Biochemist: The target is an outer membrane protein beta-barrel domain-containing protein from a Saprospiraceae bacterium.

Target sequence: MRFSYTQILIVAFFLLSYFNASAQFQFGGGMKFNTNNQFKALGLNAKIGKDISEKFDINVDVAYYLATKASWSFDFNLHYRLFNLDDKLILNPTAGINFTRTDFDKDSNSVLNNSLNLGVSLRVPTDKYTYYIEPQWILDNGQFVFSVGVLYPTISR

Starting binder: SLRRRIRRLRRLFRRELRRAAARGDAEAVAILIPLIFAASVLLNEPDAPEMQEVVRYYERRRERGEMSEQEEHQYRQFLIFLALLRAHVAAQRQ

The two are predicted to dock like this:
Amino acid sequence: MRFSYTQILIVAFFLLSYFNASAQFQFGGGMKFNTNNQFKALGLNAKIGKDISEKFDINVDVAYYLATKASWSFDFNLHYRLFNLDDKLILNPTAGINFTRTDFDKDSNSVLNNSLNLGVSLRVPTDKYTYYIEPQWILDNGQFVFSVGVLYPTISR
Amino acid sequence: SLRRRIRRLRRLFRRELRRAAARGDAEAVAILIPLIFAASVLLNEPDAPEMQEVVRYYERRRERGEMSEQEEHQYRQFLIFLALLRAHVAAQRQ
Repeated sequence: MRFSYTQILIVAFFLLSYFNASAQFQFGGGMKFNTNNQFKALGLNAKIGKDISEKFDINVDVAYYLATKASWSFDFNLHYRLFNLDDKLILNPTAGINFTRTDFDKDSNSVLNNSLNLGVSLRVPTDKYTYYIEPQWILDNGQFVFSVGVLYPTISR
Repeated sequence: SLRRRIRRLRRLFRRELRRAAARGDAEAVAILIPLIFAASVLLNEPDAPEMQEVVRYYERRRERGEMSEQEEHQYRQFLIFLALLRAHVAAQRQ
């Protein structure tokens, strides 16, 4: 199955535009650690999130991996707010779709490998930023991705 | 395959959309419609039955005068990005 960057951009901008009216955007980024044997790498990511209801938010995540075989990753995730301890610790089961591009043959085609993913987002709000830790299982090939970073503005609601 | 999984999820989302619409659960509908759209973009299927059902849902609500300002915005975004998807699919045929 081959996806184009156009399909990914259409999905990303639609999701962000569709829920535009009242929810605040969150922006952030951090580091990712992919344990794939063919693509074991440390990466840097940028993240845009948006609340869609009291219990759900969506998240678009783009990562660039800093390996000898540089690669891009795109994630579209739905987060469910299962547990919130007085806004000090927020537990979010996560499900979504991962698209990973390998750059070994740098842009000769737009072949993206893809998978469903399941995970958890642990969020620790502070006065200014929300820190996150996100273990994630990419179901194809049984890969684990471990992600840490920050979101701004912090969760104040 | 992933294509087959996405199609299966889209059918599930349509089933849940019908249930949510029947019981008047606007929050569930608002979540399910973008899921159906996203699946259709990933499949390159702008004219799938599930997409036509979303259009019919909005048009029936407009007919009955039941659409809020928020829902009008949501439907407008749906139509704009549906047109973009159609253009993308057409461009792949050149």

All structures and binding outcomes here are computed, not measured.

In the starting binder, our first reference, Q74 in helix 4 rests against target Y18. Does Q74→R make the association less stable?

Structural biologist: No, predicted stability is about the same. Arginine still lies against Y18, probably because either long side chain can cover the ring. The reference stays.

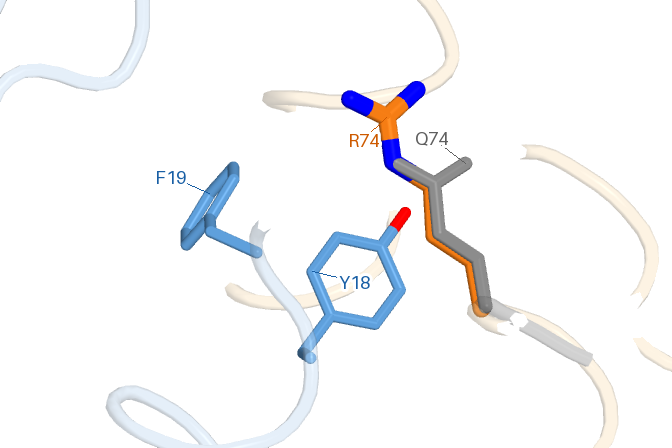
Q74→R near target Y18 and F19, with the old side chain gray, the new one orange and target residues blue. Dashes in these pictures mark polar contacts in a single prediction; the text follows the consensus of the predictions, so the two can differ.

Biochemist: Binder L85, also in helix 4, only grazes target I10. How does L85→F change affinity?

Structural biologist: The predicted affinity hardly moves. Phenylalanine only grazes I10 too, so the extra bulk seems to find little to cover. We keep leucine.

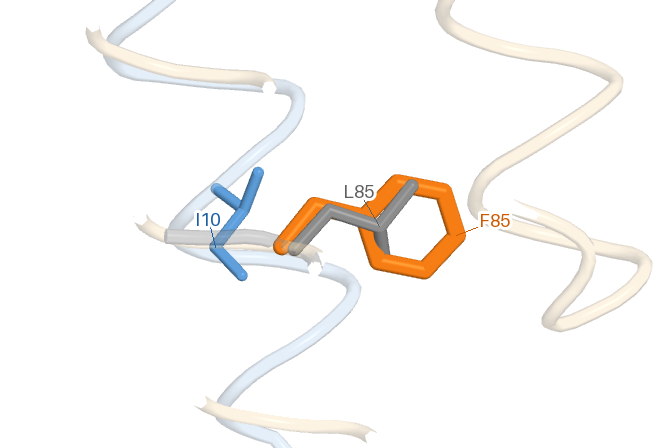
L85→F beside target I10.

Biochemist: Binder F81, in helix 4, lies against F13, F14 and S17 on a target helix. Is F81→D bad news for binding?

Structural biologist: Yes, predicted binding is weaker. Aspartate reaches F13 and F14 but loses S17, and burying a charge against nonpolar rings is probably costly. F81 stays.

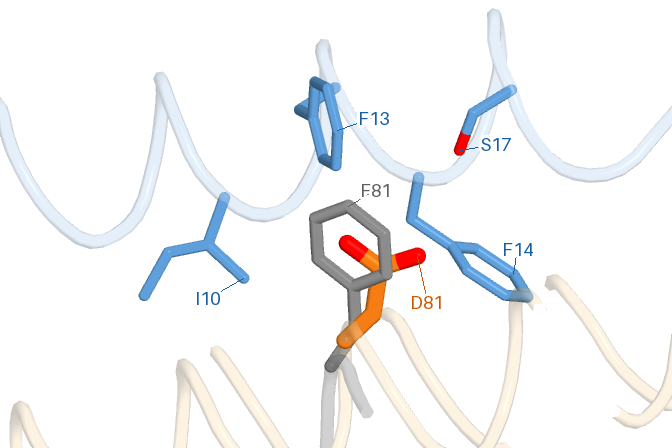
F81→D with target I10, F13, F14 and S17.

Biochemist: In binder helix 2, I31 touches target F56, and P34 meets F14, Y18 and F19. L42 contacts target F3, V11 and F99, with a backbone hydrogen bond to Q7. What happens with I31→A/P34→V/L42→Y?

Structural biologist: Binding gets weaker in the model, so we take none of them. A31 has no steady contact, V34 keeps proline's partners, and Y42 retains only F3. Lost nonpolar packing is a plausible cause, but no single change can be blamed.

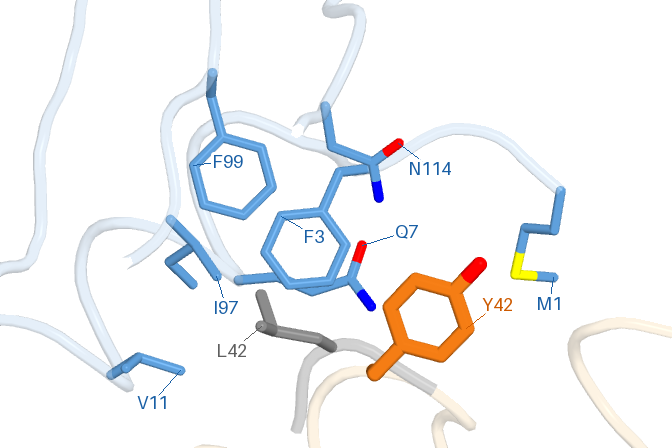
L42→Y with target F3, Q7, V11 and F99.

Biochemist: Also in helix 2, binder A30 makes a backbone hydrogen bond with target Y18, and A38 touches V11. Does A30→E/A38→M make a better binder?

Structural biologist: Yes, it is predicted to, and this becomes the reference. E30 keeps the bond and adds target F19, while M38 reaches past V11 to L15 and I97. Flexible methionine may fill a nonpolar gap, though the two changes share the credit.

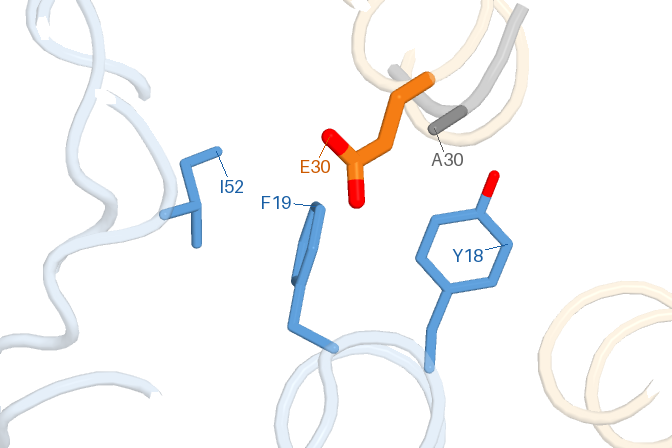
A30→E near target Y18, F19 and I52.

Biochemist: With binder E30 now against target Y18 and F19, would E30→D hurt how it sticks?

Structural biologist: No real effect is expected. The shorter aspartate only brushes those rings, which suggests that close packing here is dispensable. We keep E30.

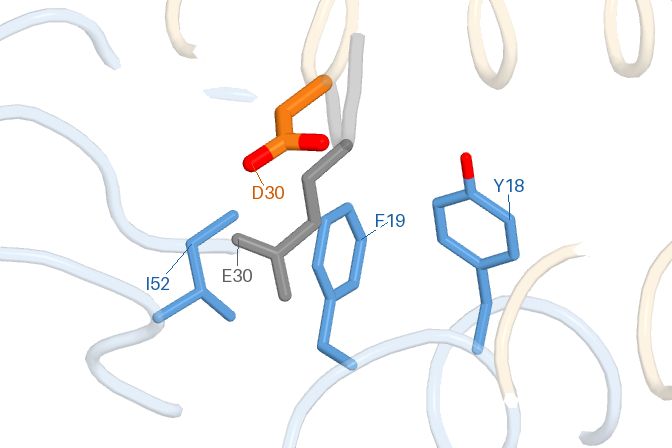
E30→D near target Y18, F19 and I52.

Biochemist: Binder P34 sits among target F14, Y18 and F19. Does P34→A make the association less stable?

Structural biologist: No, the modelled association becomes more stable, and A34 joins the reference. It touches the same rings, and binder E30 now packs against Y18. Alanine restores the backbone NH that proline lacks, so it may steady helix 2 while still fitting the space.

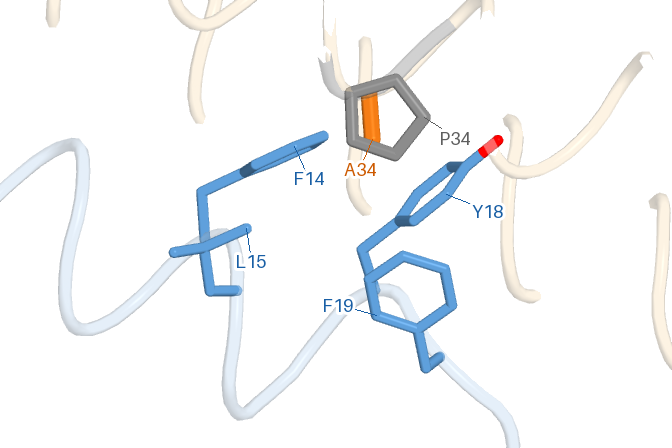
P34→A among target F14, L15, Y18 and F19.

Biochemist: Binder L2, at the start of helix 1, contacts target M1 and D140. How does L2→M change affinity?

Structural biologist: It probably leaves it unchanged, by the prediction. Methionine keeps only M1, so the D140 contact seems to matter little. The reference stands.

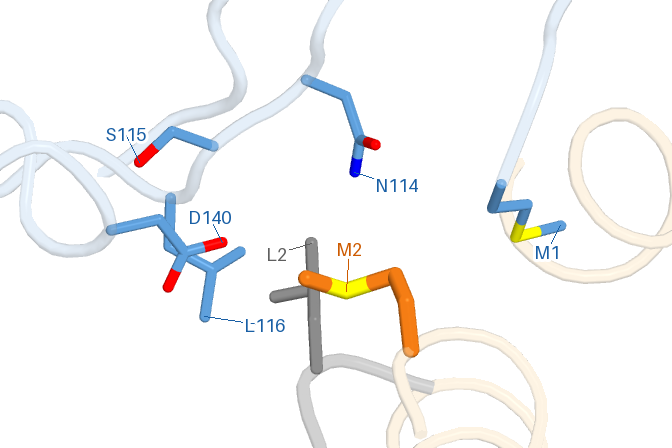
L2→M near target M1, L116 and D140.

Biochemist: Binder E27, in helix 2, hydrogen-bonds to target S53 and leans on F56, while A34 sits among F14, Y18 and F19. Is E27→D/A34→E bad news?

Structural biologist: Yes, predicted binding is far weaker, and we drop both. D27 scarcely reaches S53, and E34 lies against target F14, L15 and F19, losing Y18. A charge in that greasy patch is a likely culprit, but the shortening at 27 may contribute.

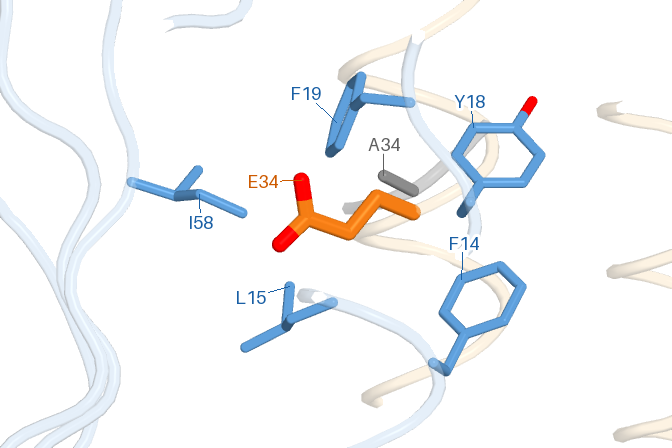
A34→E among target F14, L15, Y18 and F19.

Biochemist: Binder H88, late in helix 4, hydrogen-bonds to target S4 and touches T6. What happens with H88→E?

Structural biologist: Predicted binding improves, so E88 enters the reference. It has the same partners, and elsewhere binder Q77 gains a hydrogen bond to target S17. A carboxylate suits hydroxyl neighbors, but the contacts don't clearly explain the gain.

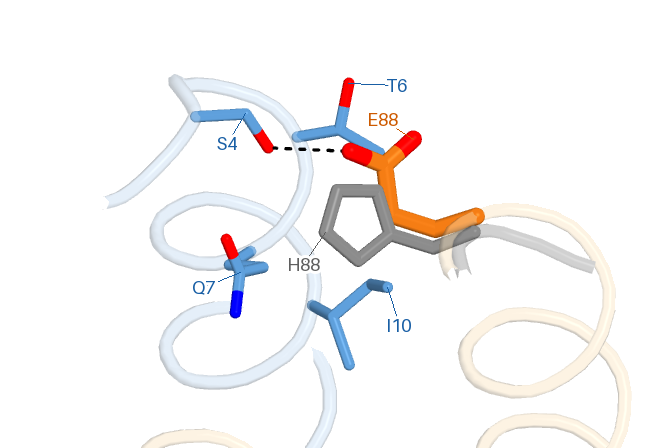
H88→E near target S4, T6 and Q7.

Biochemist: In this reference, binder L2 touches target M1, N114 and L116, and L9, also in helix 1, touches L116. E27 still meets target S53 and F56. Does L2→S/L9→W/E27→F make a better binder?

Structural biologist: Yes, according to the prediction, and we carry all three forward. S2 keeps only M1, and W9 has no steady target contact. F27 gives up the hydrogen bond but spreads over I52, S53 and F56. That largely nonpolar patch may suit a ring, though this design cannot separate the changes.

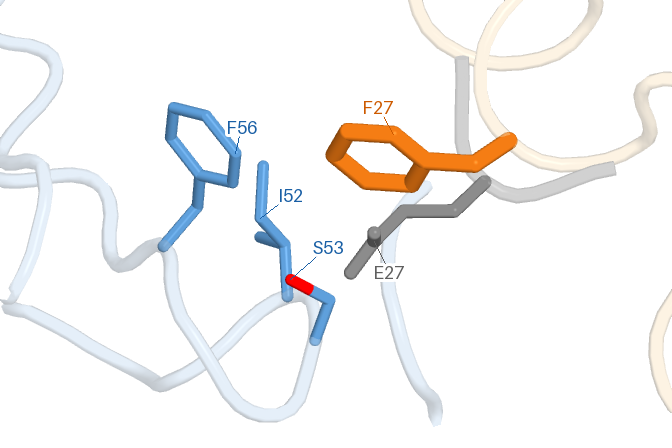
E27→F with target I52, S53 and F56.

Biochemist: Binder E30 now only skims target Y18 and F19. Would E30→A hurt how it sticks?

Structural biologist: Yes, it's predicted to hurt badly, so E30 stays. Alanine actually packs against Y18 and makes a backbone hydrogen bond with it, so the local contacts don't explain the loss. Since aspartate was tolerated earlier, the negative charge may be what matters.

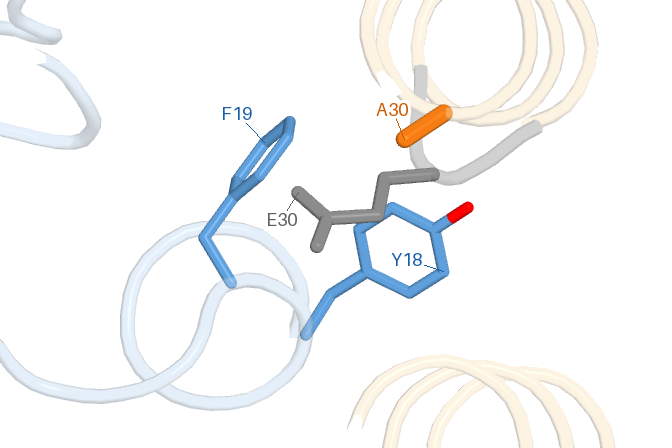
E30→A beside target Y18 and F19.

Biochemist: Binder F81 still covers target F13, F14 and S17. Does F81→S make the association less stable?

Structural biologist: Yes, much less stable in the model. Serine touches only F14. As with aspartate, a small polar group probably cannot replace a ring packed against rings. We keep F81.

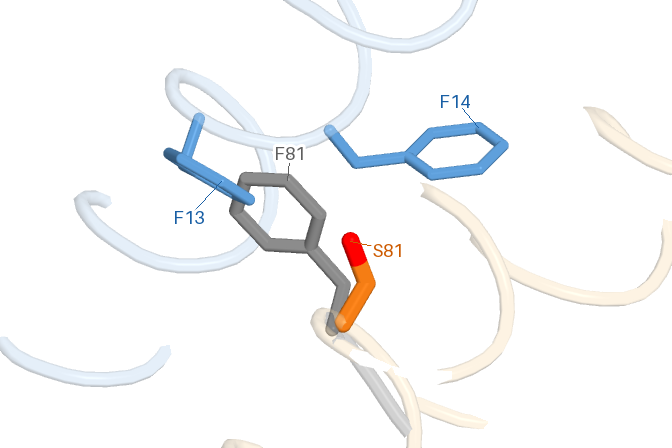
F81→S near target F13 and F14, with the old binder laid onto the new pose.

Biochemist: Binder F27 lies over target I52, S53 and F56. How does F27→E change affinity?

Structural biologist: It lowers the predicted affinity, so F27 stays. Glutamate regains the S53 hydrogen bond and touches F56, but loses I52. This isolates position 27 and suggests that nonpolar coverage is worth more here than that bond.

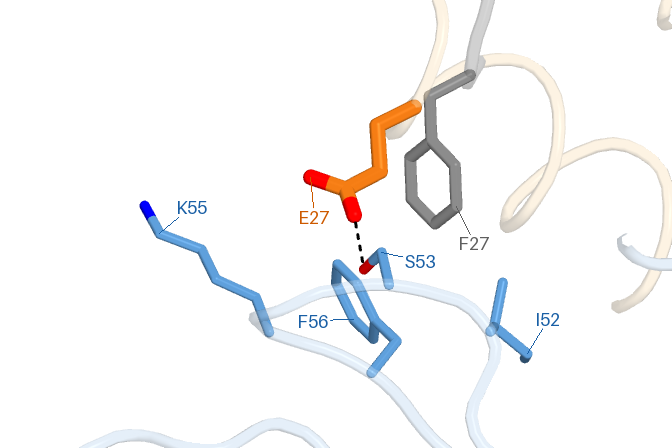
F27→E with target I52, S53, K55 and F56.

Biochemist: Take binder E30, at the edge of target Y18 and F19, together with F81, on F13, F14 and S17. Is E30→A/F81→S bad news?

Structural biologist: Yes, computed binding is far weaker, as with each alone. A30 packs against Y18 and F19, but S81 again holds only F14, and neither change appears to offset the other. The reference stands.

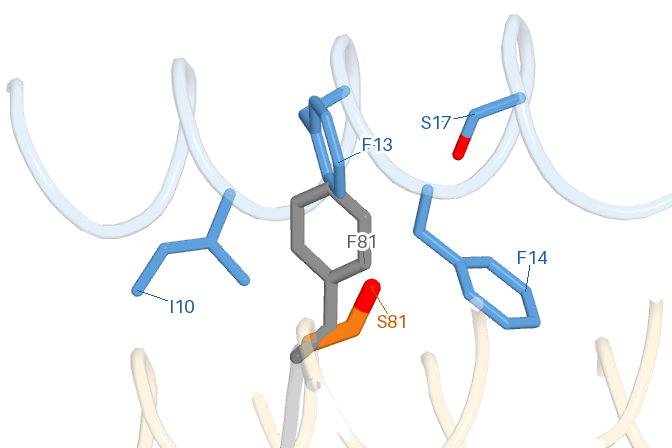
F81→S with target I10, F13, F14 and S17.

Biochemist: Binder S2 touches target M1, and N44, in the loop after helix 2, just reaches Q7. What happens with S2→L/N44→D?

Structural biologist: Predicted binding gets much weaker, and we keep neither. L2 adds target F3 and D44 hydrogen-bonds to Q7, so the contacts offer no explanation, and we cannot tell which change is responsible.

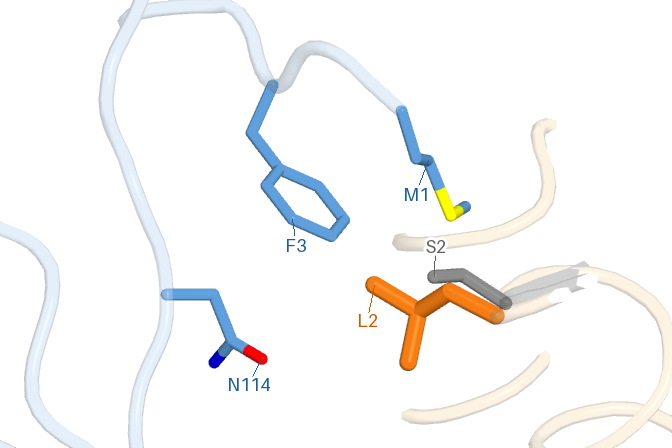
S2→L near target M1, F3 and N114.

Biochemist: Binder S2 touches target M1, L17 in helix 1 has no steady target contact, and I33 in helix 2 rests on Y18. Does S2→L/L17→F/I33→T make a better binder?

Structural biologist: No, a far worse one in the prediction, so the reference stays. L2 again adds F3, F17 stays off the target, and T33 still touches Y18, but binder Y58 loses its hydrogen bond to that tyrosine. A disturbed Y18 site could be the cause. S2→L is shared with the previous design, but it never appears alone.

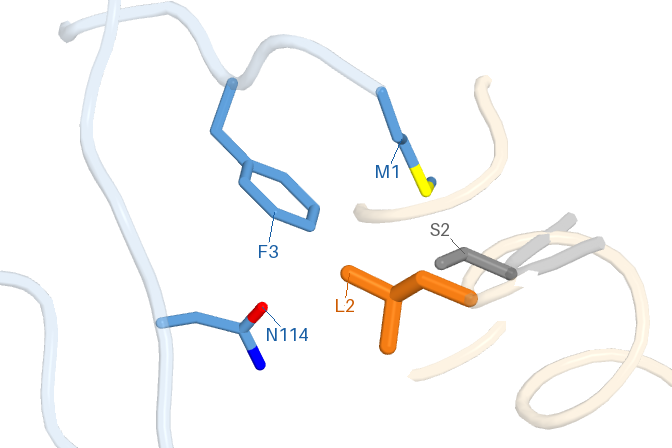
S2→L beside target M1, F3 and N114.

Biochemist: Binder Q70, in helix 4, has no steady target contact. Would Q70→R hurt how it sticks?

Structural biologist: Yes, it's predicted to hurt, and Q70 stays. Arginine gains a hydrogen bond to the backbone of target I52, so the contacts don't account for the loss.

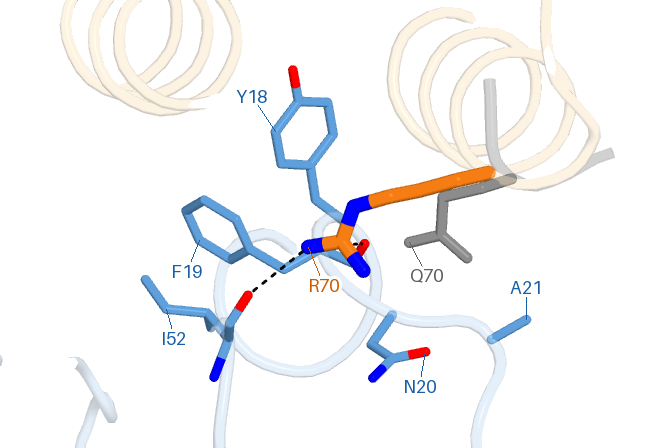
Q70→R near target Y18, F19, A21 and I52.

Biochemist: Which design comes out best overall?

Structural biologist: The one carrying L2→S/L9→W/E27→F/A30→E/P34→A/A38→M/H88→E. Its predicted binding is far better than the starting binder's, and its interface is modelled with confidence.

Final binder: SSRRRIRRWRRLFRRELRRAAARGDAFAVEILIALIFMASVLLNEPDAPEMQEVVRYYERRRERGEMSEQEEHQYRQFLIFLALLRAEVAAQRQ

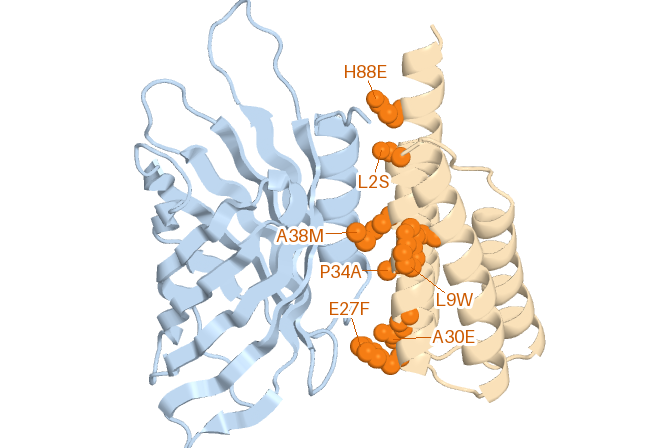
The final complex, with the target pale blue, the binder pale orange and the side chains that differ from the start as orange spheres.

Biochemist: What does this target want from a binder?

Structural biologist: The predictions favor nonpolar coverage of the target helix from T6 to Y18, mainly by binder helices 2 and 4. They favor an aromatic ring at binder position 81 against target F13 and F14, small alanine at 34 among F14, Y18 and F19, and phenylalanine at 27 over I52 and F56. Binder F37, M38, V41 and L42 extend the nonpolar face, though none is tested alone.

Around that core, the models favor an acidic residue at binder position 30 and glutamate at 88, for reasons the contacts leave unclear. Binder I33, Y58, Q74 and Q77 surround target Y18, and arginine is tolerated at 74.

The predictions argue against small polar or charged residues at 81, alanine at 30 and arginine at 70. Glutamate at 34, tyrosine at 42 and a return to leucine at 2 are suspect, but only from combined changes. An added hydrogen bond or contact does not by itself mean better predicted binding.